A binder for this site on a Bacteroidales acyltransferase has a mixed surface to cover. Strands and loops place nonpolar side chains beside amides, hydroxyls and acids, so burying the former means accommodating polar neighbours that would otherwise bond with water. Every structure and binding outcome here comes from computation, and none has been measured.

Target sequence: MIRKYWQYIKCTLLYHFSKDILIGKGTKIKWIKYGIKKRSGNKLIFENCCIFHCNFKINGSNNTIVIDKNANIAYCHFSIVGDNNEIHISGTTGIMTITLRGKGCSVQTGEKTSIESCYMVCMGENNSINIGDDCMFSGNIEIWNSDTHLITDLMGNGINPSQPIVIGNHVWLGKNVKVLKGTTIGDGAIAGMDSVITKNIPLNSIAAGNPAKVVKTGTNWTKGFINI

Starting nanobody (VHH): EVQLQESGGGLVQAGGSLRLSCAASGRTDSIFIMGWFRQAPGKEREFVAEIFWDDGSTYYADSVKGRFTISRDNAKNTVYLQMNSLKPEDTAVYYCAALAIRRRVRTYWGQGTQVTVSS

Structure prediction before any mutation:
């Protein structure tokens, strides 16, 4: 695994930094660290984005991390272990850690989605965490599609497989929200501060608590501050 | 792409019933939620009912609880809206919607079907 550091790069043309790293026109990079297993089909692709103090680690084969056009990411850590996995980041992030351990798994964030800070765990086979467009995530969000360790019944059968997470468009997650495996959050939903989401949240609704329950339906939200 | 086709709208007397259908076609294996919205003239589109594809759980707007029932046909990628005890204020264009994932999380809409409740 090769580790390299850059202080600043401003790219005005498509640039093949190495066989594993493609830097698209307009991309700005200030300080990245990467460790990528060479000649194993792994790729980092930066498409007209801004990257600030980020770490990229890939151990396995045929994995891809894309930082999409107009994305702005800072102090992010991406770790992939396994084969045929993908991470695709759009929008603007503060501190974000994505730990992916899998075969054929994917994590994506949508356009214009803003994340203050988030920790994501994605595990399994053909599993995923999907986040739509125009979301607003506050600080200390956690999203886990997996319990990471096996739970069995008394006959020794596994009972807690990893399950995909779907977060729709225009979703607001309050500070310290945890989203757990096998949940779908509909468009326009709001999860209140400190909530633990273990069941589906309908669109245009507010859920809160641990475990979270729907407390109001027929709602929407905007990024504008309340007039004070 | 996912395509949605509504049917079953029409004119009905107050107190009557209608059943709307929405058939999904195309890449339907990626659908996670299907639901119904409605829009009366001069008003914003409002939520009516939805069903989650994974566990079959359902949710309703307060204005239709107890009168409307959403259901699905697992074999046909079709959802239904059974509308009972219809009122003039239920008059609207009813739209089917689906939340689906391929490359991105997307919401797809049908073209709508008119429901008119006469007094």
């Amino acid at each position: 695994m090769i580790r390299k550091y850059w202080q600043y790069i401003k790219c005005t043309l498509l640039y093949h930094f190495s066989k594993d790293i493609l830097i698209g026109k307009g991309t700005k990079i200030k300080w990245i660290k990467y460790g990528i297993k060479k000649r194993s089909g792994n790729k980092l692709i930066f498409e007209n984005c801004c990257i600030f103090h980020c770490n990229f680690k890939i151990n396995g084969s045929n994995n891809t991390i894309v930082i999409d056009k107009n994305a702005n990411i800072a102090y992010c850590h991406f770790s992939i272990v396994g084969d045929n996995n993908e991470i695709h980041i759009s929008g603007t992030t503060g501190i974000m850690t994505i730990t992916l351990r899998g075969k054929g798994c994917s994590v994506q964030t949508g356009e214009k989605t803003s994340i203050e800070s988030c920790y994501m765990v994605c595990m399994g086979e053909n599993n995923s965490i999907n986040i739509g467009d125009d979301c607003m995530f506050s600080g200390n969000i956690e999203i886990w599609n997996s319990d990471t360790h096996l739970i069995t019944d008394l006959m020794g059968n596994g009972i807690n497989p990893s399950q995909p997470i779907v977060i729709g468009n225009h979703v607001w997650l309050g500070k310290n929200v945890k989203v757990l495996k096998g949940t779908t959050i509909g468009d326009g939903a709001i999860a209140g501060m400190d909530s633990v989401i273990t069941k589906n949240i309908p669109l245009n609704s507010i859920a809160a608590g641990n475990p979270a329950k729907v407390v109001k339906t027929g709602t929407n939200w905007t990024k504008g501050f309340i007039n004070i | 792409e996912v395509q949605l086709q509504e049917s079953g709208g029409g004119l009905v007397q107050a107190g009557g019933s209608l059943r709307l259908s929405c058939a999904a076609s195309g890449r339907t294996d990626s659908i996670f939620i299907m639901g119904w919205f409605r829009q009366a003239p001069g008003k914003e589109r409002e939520f009516v009912a939805e069903i989650f594809w994974d566990d079959g759980s359902t949710y309703y707007a307060d204005s239709v609880k107890g009168r409307f029932t959403i259901s699905r046909d697992n074999a046909k990628n079709t959802v239904y809206l059974q509308m009972n005890s219809l009122k003039p204020e239920d008059t609207a264009v009813y739209y089917c919607a689906a939340l689906a994932i391929r490359r991105r999380v997307r919401t797809y809409w049908g073209q709508g079907t008119q429901v008119t409740v006469s007094s």

Residues are numbered sequentially along each chain, rather than by an antibody scheme. At the start, the binder's CDR2 loop lies against target N200, P202 and L203, CDR1 meets target V166 and T184, and CDR3 extends across target N130 toward the acids D68 and E111. Each round mutates the best design so far, called the reference.

## Round 1: D54S

What happens when D54S replaces an acid in CDR2 with a small hydroxyl side chain?

Prediction: The mutation is computed to be favorable and enters the reference. Both aspartate and serine hydrogen bond to target N200. Serine may supply that bond without the cost of partly removing water from a charge.

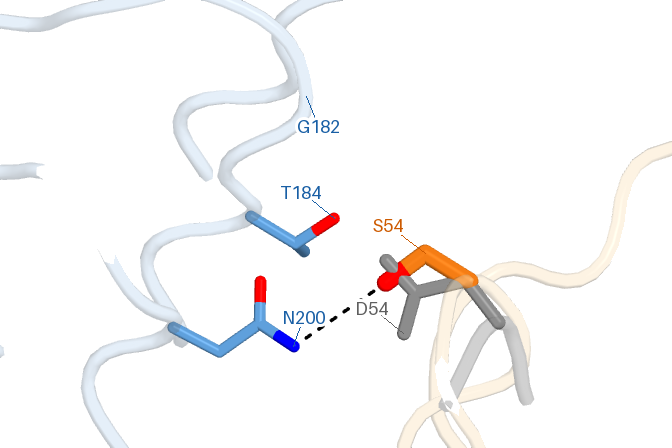
D54S near target G182, T184 and N200, with the old side chain in gray, the new one in orange and target residues in blue. Only one of the repeated predictions is pictured each time, with dashes for its possible hydrogen bonds; some don't hold up in repeat predictions, and the text doesn't count them.

## Round 2: R103Q

How does R103Q, which removes a positive charge from CDR3, affect binding?

Prediction: The variant is predicted to bind more weakly, so R103 stays. Either residue bonds to target Q108 through its backbone, which leaves the difference unexplained. Arginine's attraction to nearby target acids may contribute.

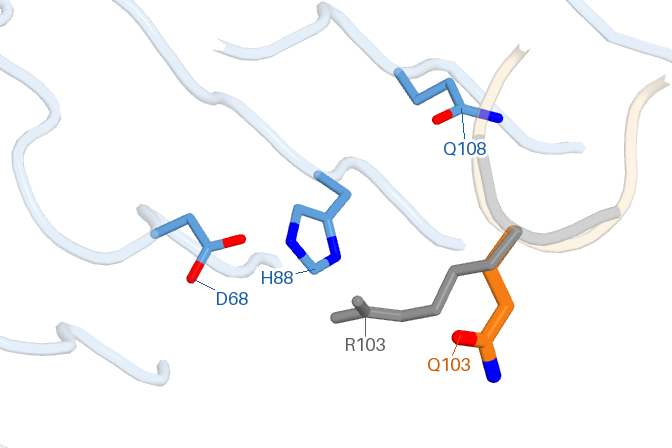
R103Q beside target D68, H88 and Q108.

## Round 3: R103L

What if the same position becomes nonpolar, through R103L?

Prediction: This is computed to be strongly unfavorable and is dropped. The variant cannot be placed reliably on the target, so its contacts are unknown. Leucine lacks both charge and side-chain hydrogen bonding, plausibly a poor match for this polar patch.

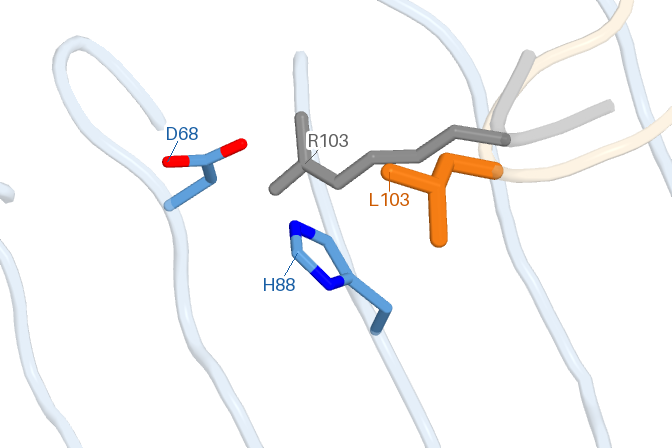
R103L with target D68 and H88.

## Round 4: F32Y

What does adding a hydroxyl to a CDR1 ring, with F32Y, do?

Prediction: The variant is predicted to bind more tightly and becomes the reference. Both rings rest on target V166. Elsewhere, binder R103 gains a hydrogen bond to target H88, while binder V105 loses contact with target G168. The hydroxyl has no evident partner, so the benefit may be indirect.

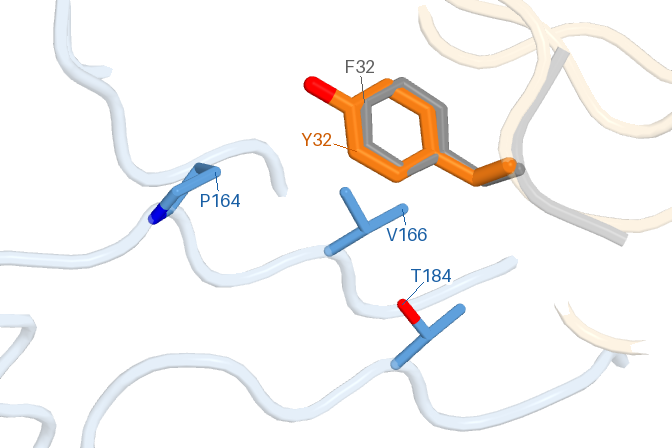
F32Y among target P164, V166 and T184.

## Round 5: V105N

How does CDR3 respond when V105N exchanges a nonpolar branch for an amide?

Prediction: The exchange is computed to be favorable and is carried forward. Valine lies against target N130, I131 and G132, whereas asparagine bonds through its backbone to target N169. Binder Y32 now reaches target G168 and hydrogen bonds to D187, and binder I33 meets target L203.

In return, binder F47, S54 and R104 give up interactions with target L203, N200 and D68, respectively. The gain may therefore reflect a resettling of the whole interface.

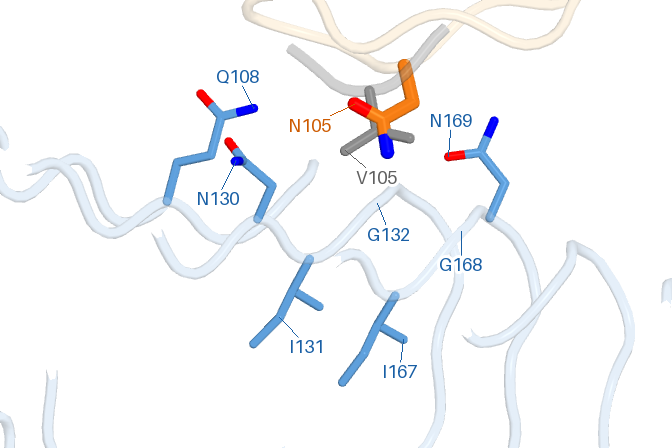
V105N with target Q108, N130, I131, G132, I167, G168 and N169.

## Round 6: L99G and R103Q

What follows from combining L99G and R103Q in CDR3?

Prediction: This variant is predicted to bind much more weakly, and the reference stands. Glycine loses leucine's contact with target D187. Glutamine makes a backbone bond to target Q108 in place of arginine's salt bridge to E86 and its hydrogen bond and packing with H88. Binder Y32 also loses its bond to target D187, and new contacts elsewhere evidently fail to compensate. R103Q is unfavorable alone in round 2, but the share due to L99G is unknown.

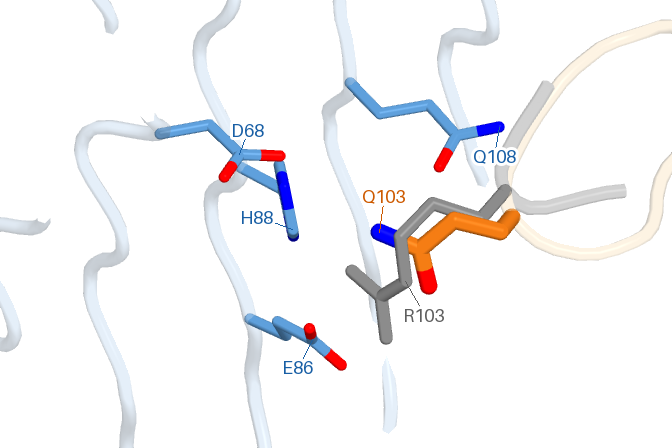
R103Q near target D68, E86, H88 and Q108.

## Round 7: A100D and N105V

What if A100D adds an acid to CDR3 while N105V restores the earlier valine?

Prediction: The pair is computed to be about neutral and is not kept. Neither residue at binder position 100 holds a lasting target contact. Valine trades the backbone bond to target N169 for packing against N130, I131, G132 and G168, while binder Y32 loses its bond to target D187. Given round 5, aspartate might offset a cost of valine, but it is not tested alone.

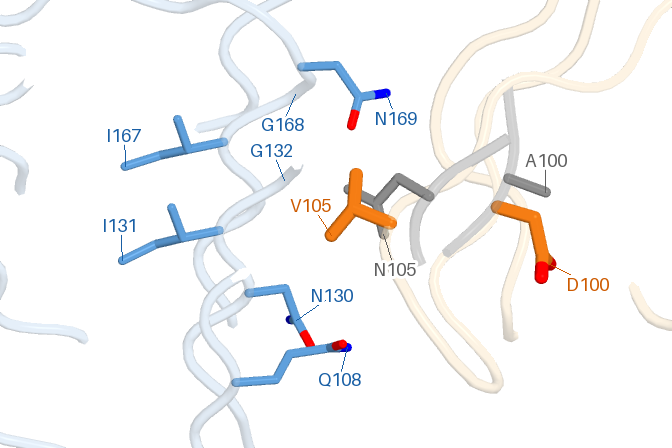
N105V and A100D with target Q108, N130, I131, G132, I167, G168 and N169.

## Round 8: D29S

How does removing a CDR1 acid with D29S affect the design?

Prediction: The variant is predicted to bind about as tightly as the reference, which keeps D29. Neither aspartate nor serine engages the target consistently, in keeping with a position that matters little alone.

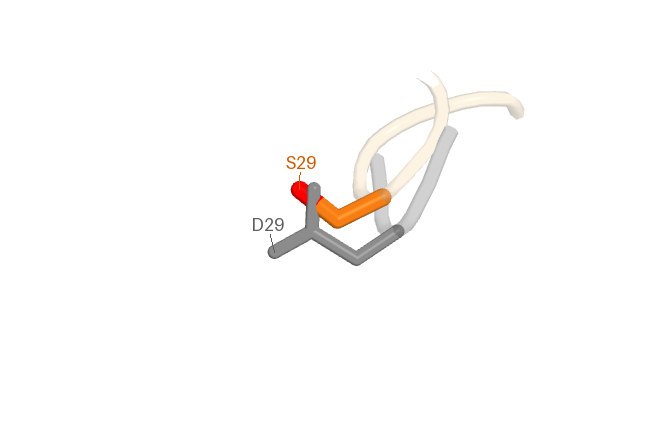
D29S, with no target residue close enough to be drawn.

## Round 9: S57R and Y59F

In CDR2, what results when S57R adds a charge and Y59F removes a hydroxyl?

Prediction: Together they are computed to be strongly unfavorable, and both are discarded. Serine's hydrogen bond to target N200 gives way to an arginine close to the positively charged target K199. The ring at binder position 59 still lies on target P202. Charge repulsion is a plausible cause, although the two mutations are not separated.

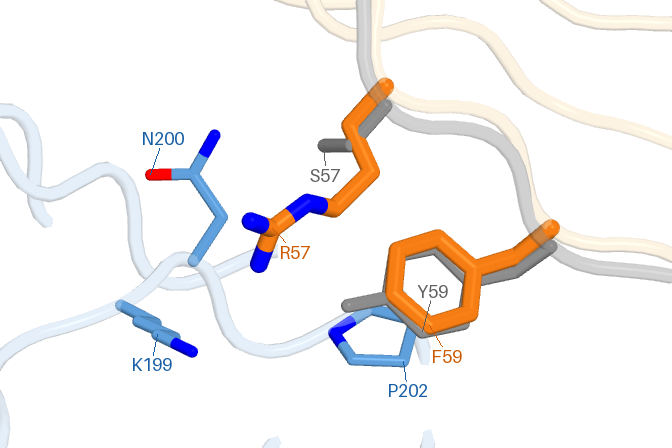
Y59F and S57R beside target K199, N200 and P202.

## Round 10: S54D and I101Q

What happens when S54D returns the CDR2 acid and I101Q puts an amide in CDR3?

Prediction: The variant is predicted to bind more weakly and is set aside. Serine only grazes target T184 and N200, and aspartate hydrogen bonds to both, but binder S57 loses its own bond to N200. Glutamine covers target N130 and V166 as isoleucine does. Either mutation could carry a cost for shedding water, which new hydrogen bonds do not always repay.

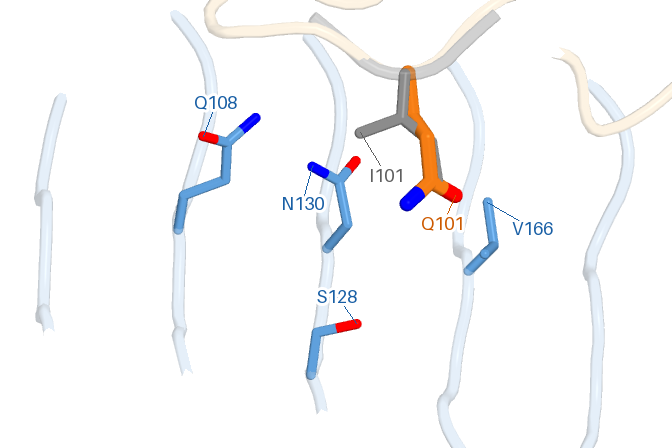
I101Q among target Q108, S128, N130 and V166.

## Round 11: F52Q

What is the effect of F52Q, which swaps a CDR2 ring for an amide?

Prediction: The swap is computed to be strongly unfavorable, so F52 remains. Phenylalanine spans target T184, N200 and P202. Glutamine hydrogen bonds to target N200 and the I201 backbone but no longer packs against T184 or P202. Polar bonds appear to be a poor substitute for that nonpolar cover.

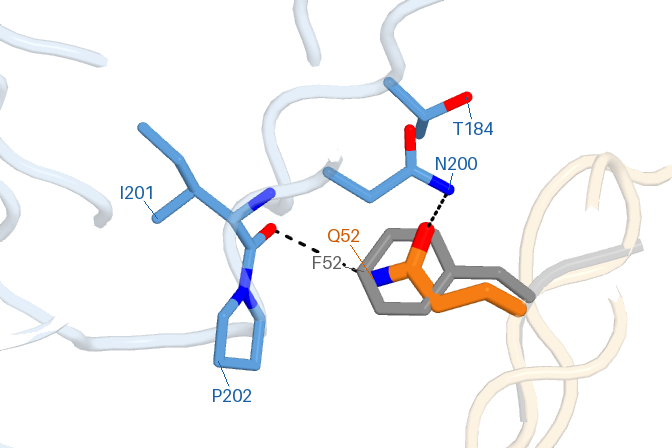
F52Q with target T184, N200, I201 and P202.

## Round 12: Y59L

How does an aliphatic side chain compare with an aromatic one in Y59L?

Prediction: The leucine variant is predicted to bind far more weakly and is not retained. Tyrosine rests on target P202, while the variant yields no dependable binding arrangement. Aromatic faces often stack well on proline, and leucine may be unable to reproduce that fit.

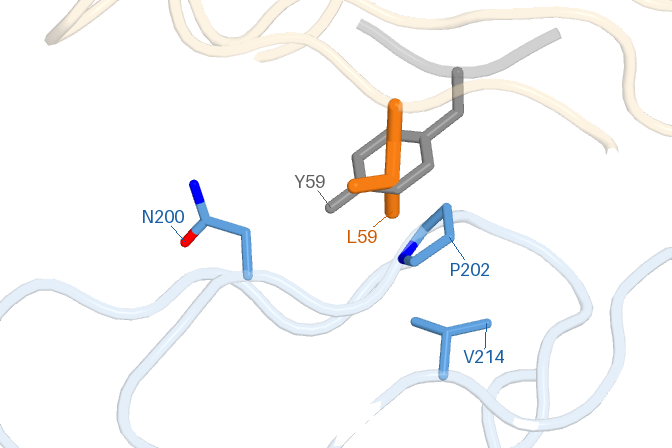
Y59L near target N200, P202 and V214.

## Round 13: F52L

What if F52L makes position 52 smaller and branched, while keeping it nonpolar?

Prediction: The mutation is computed to be strongly unfavorable, leaving the reference unchanged. The modelled complex is too uncertain to show what becomes of phenylalanine's contacts with target T184, N200 and P202. Nonpolar character alone seems insufficient, so reach or shape may matter too.

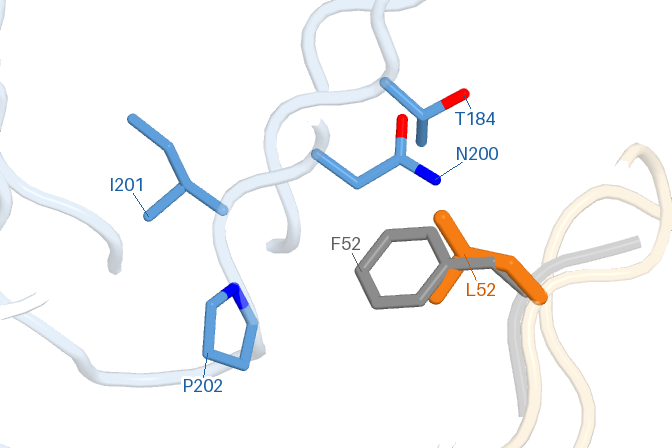
F52L, laid onto the earlier design's pose, with target T184, N200, I201 and P202.

## Round 14: D29S and R102S

What comes of replacing two charged residues, through D29S in CDR1 and R102S in CDR3?

Prediction: The variant is predicted to bind more tightly, and both mutations join the reference. Binder position 29 still has no stable contact, and position 102 keeps its backbone bond to target Q108. Neighbouring binder R103 exchanges its salt bridge with target E86 for hydrogen bonds to S90 and the T109 backbone. Since D29S alone is neutral in round 8, R102S is the likelier contributor, perhaps by letting R103 reposition.

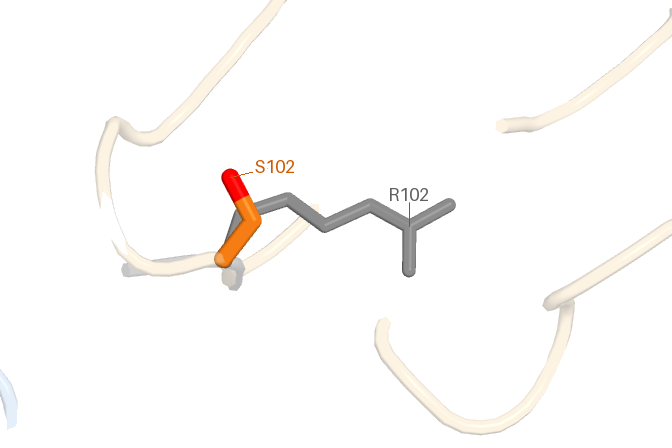
R102S, with no target residue near enough to be drawn.

## Round 15: F52M

How does a flexible, sulfur-containing side chain fare in F52M?

Prediction: The mutation is computed to be roughly neutral, and the reference keeps F52. Methionine covers target T184, N200 and P202 just as the ring does, while a hydrogen bond to N200 passes from binder S57 to S54. Its unbranched chain may follow a surface that leucine cannot.

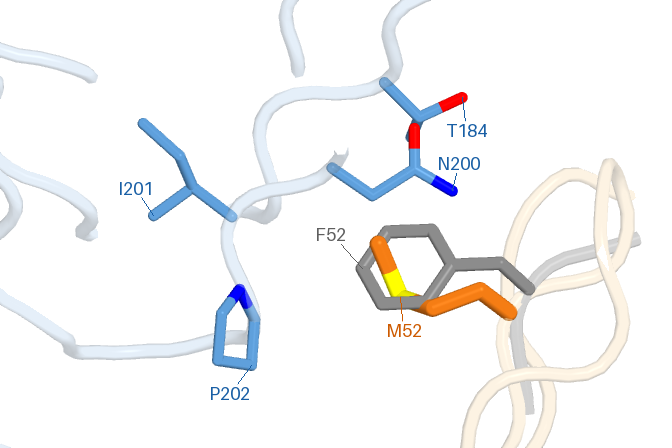
F52M beside target T184, N200, I201 and P202.

## Round 16: F52Y

What happens when F52Y adds a hydroxyl to this ring?

Prediction: The variant is predicted to bind much more weakly and is dropped. Tyrosine keeps contact with target T184 and N200 and bonds to the I201 backbone, but leaves P202. Binder R103 also loses its bonds to target S90 and T109. As with glutamine, satisfying a polar group may draw the side chain off the proline.

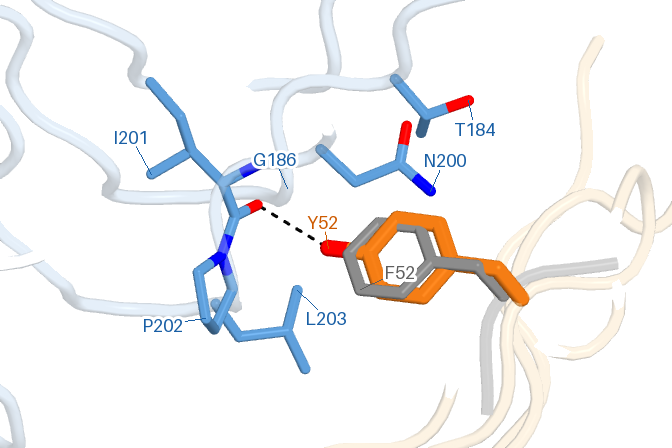
F52Y with target T184, G186, N200, I201, P202 and L203.

## The resulting design

The best design overall is the round 14 variant, carrying D29S, F32Y, D54S, R102S and V105N. It is predicted to bind far more tightly than the start, and its interface is modelled with confidence.

Final sequence: EVQLQESGGGLVQAGGSLRLSCAASGRTSSIYIMGWFRQAPGKEREFVAEIFWSDGSTYYADSVKGRFTISRDNAKNTVYLQMNSLKPEDTAVYYCAALAISRRNRTYWGQGTQVTVSS

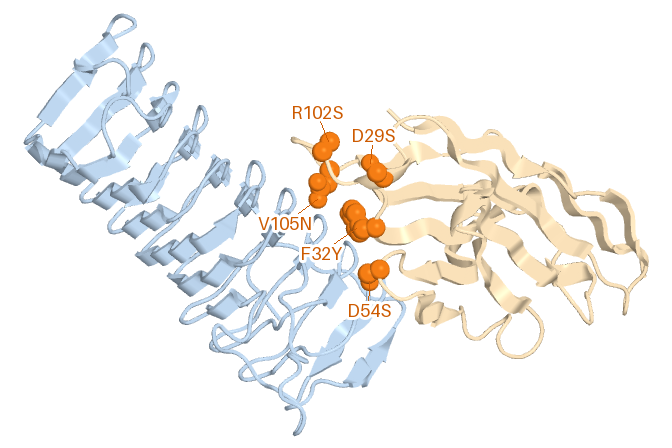
The whole final complex, with the target in pale blue, the binder in pale orange and side chains that differ from the start as orange spheres.

## What this target wants from a binder

Around target P202, the predictions favor well-fitted nonpolar cover from CDR2: phenylalanine or methionine at binder position 52, and tyrosine over leucine at 59. Beside target N200, they favor small, neutral serines at binder positions 54 and 57, although 57 is only varied in a pair.

In the middle of the site, they favor binder Y32, which lies on target V166 and bonds to D187, and binder N105, whose backbone bonds to target N169. Binder L99 and I101 add packing, but their individual importance is unresolved.

At the acidic end, arginine is favored at binder position 103, where it reaches target D68, H88, S90, Q108 and T109, probably helped by serine at 102. Binder R104, never varied, pairs with target E111 and D133.

The predictions argue against replacing binder R103 with glutamine or leucine, putting leucine at 52 or 59, and probably placing positive charge near target K199. They also disfavor a polar tip at binder position 52, where added hydrogen bonding comes with the loss of packing on target P202.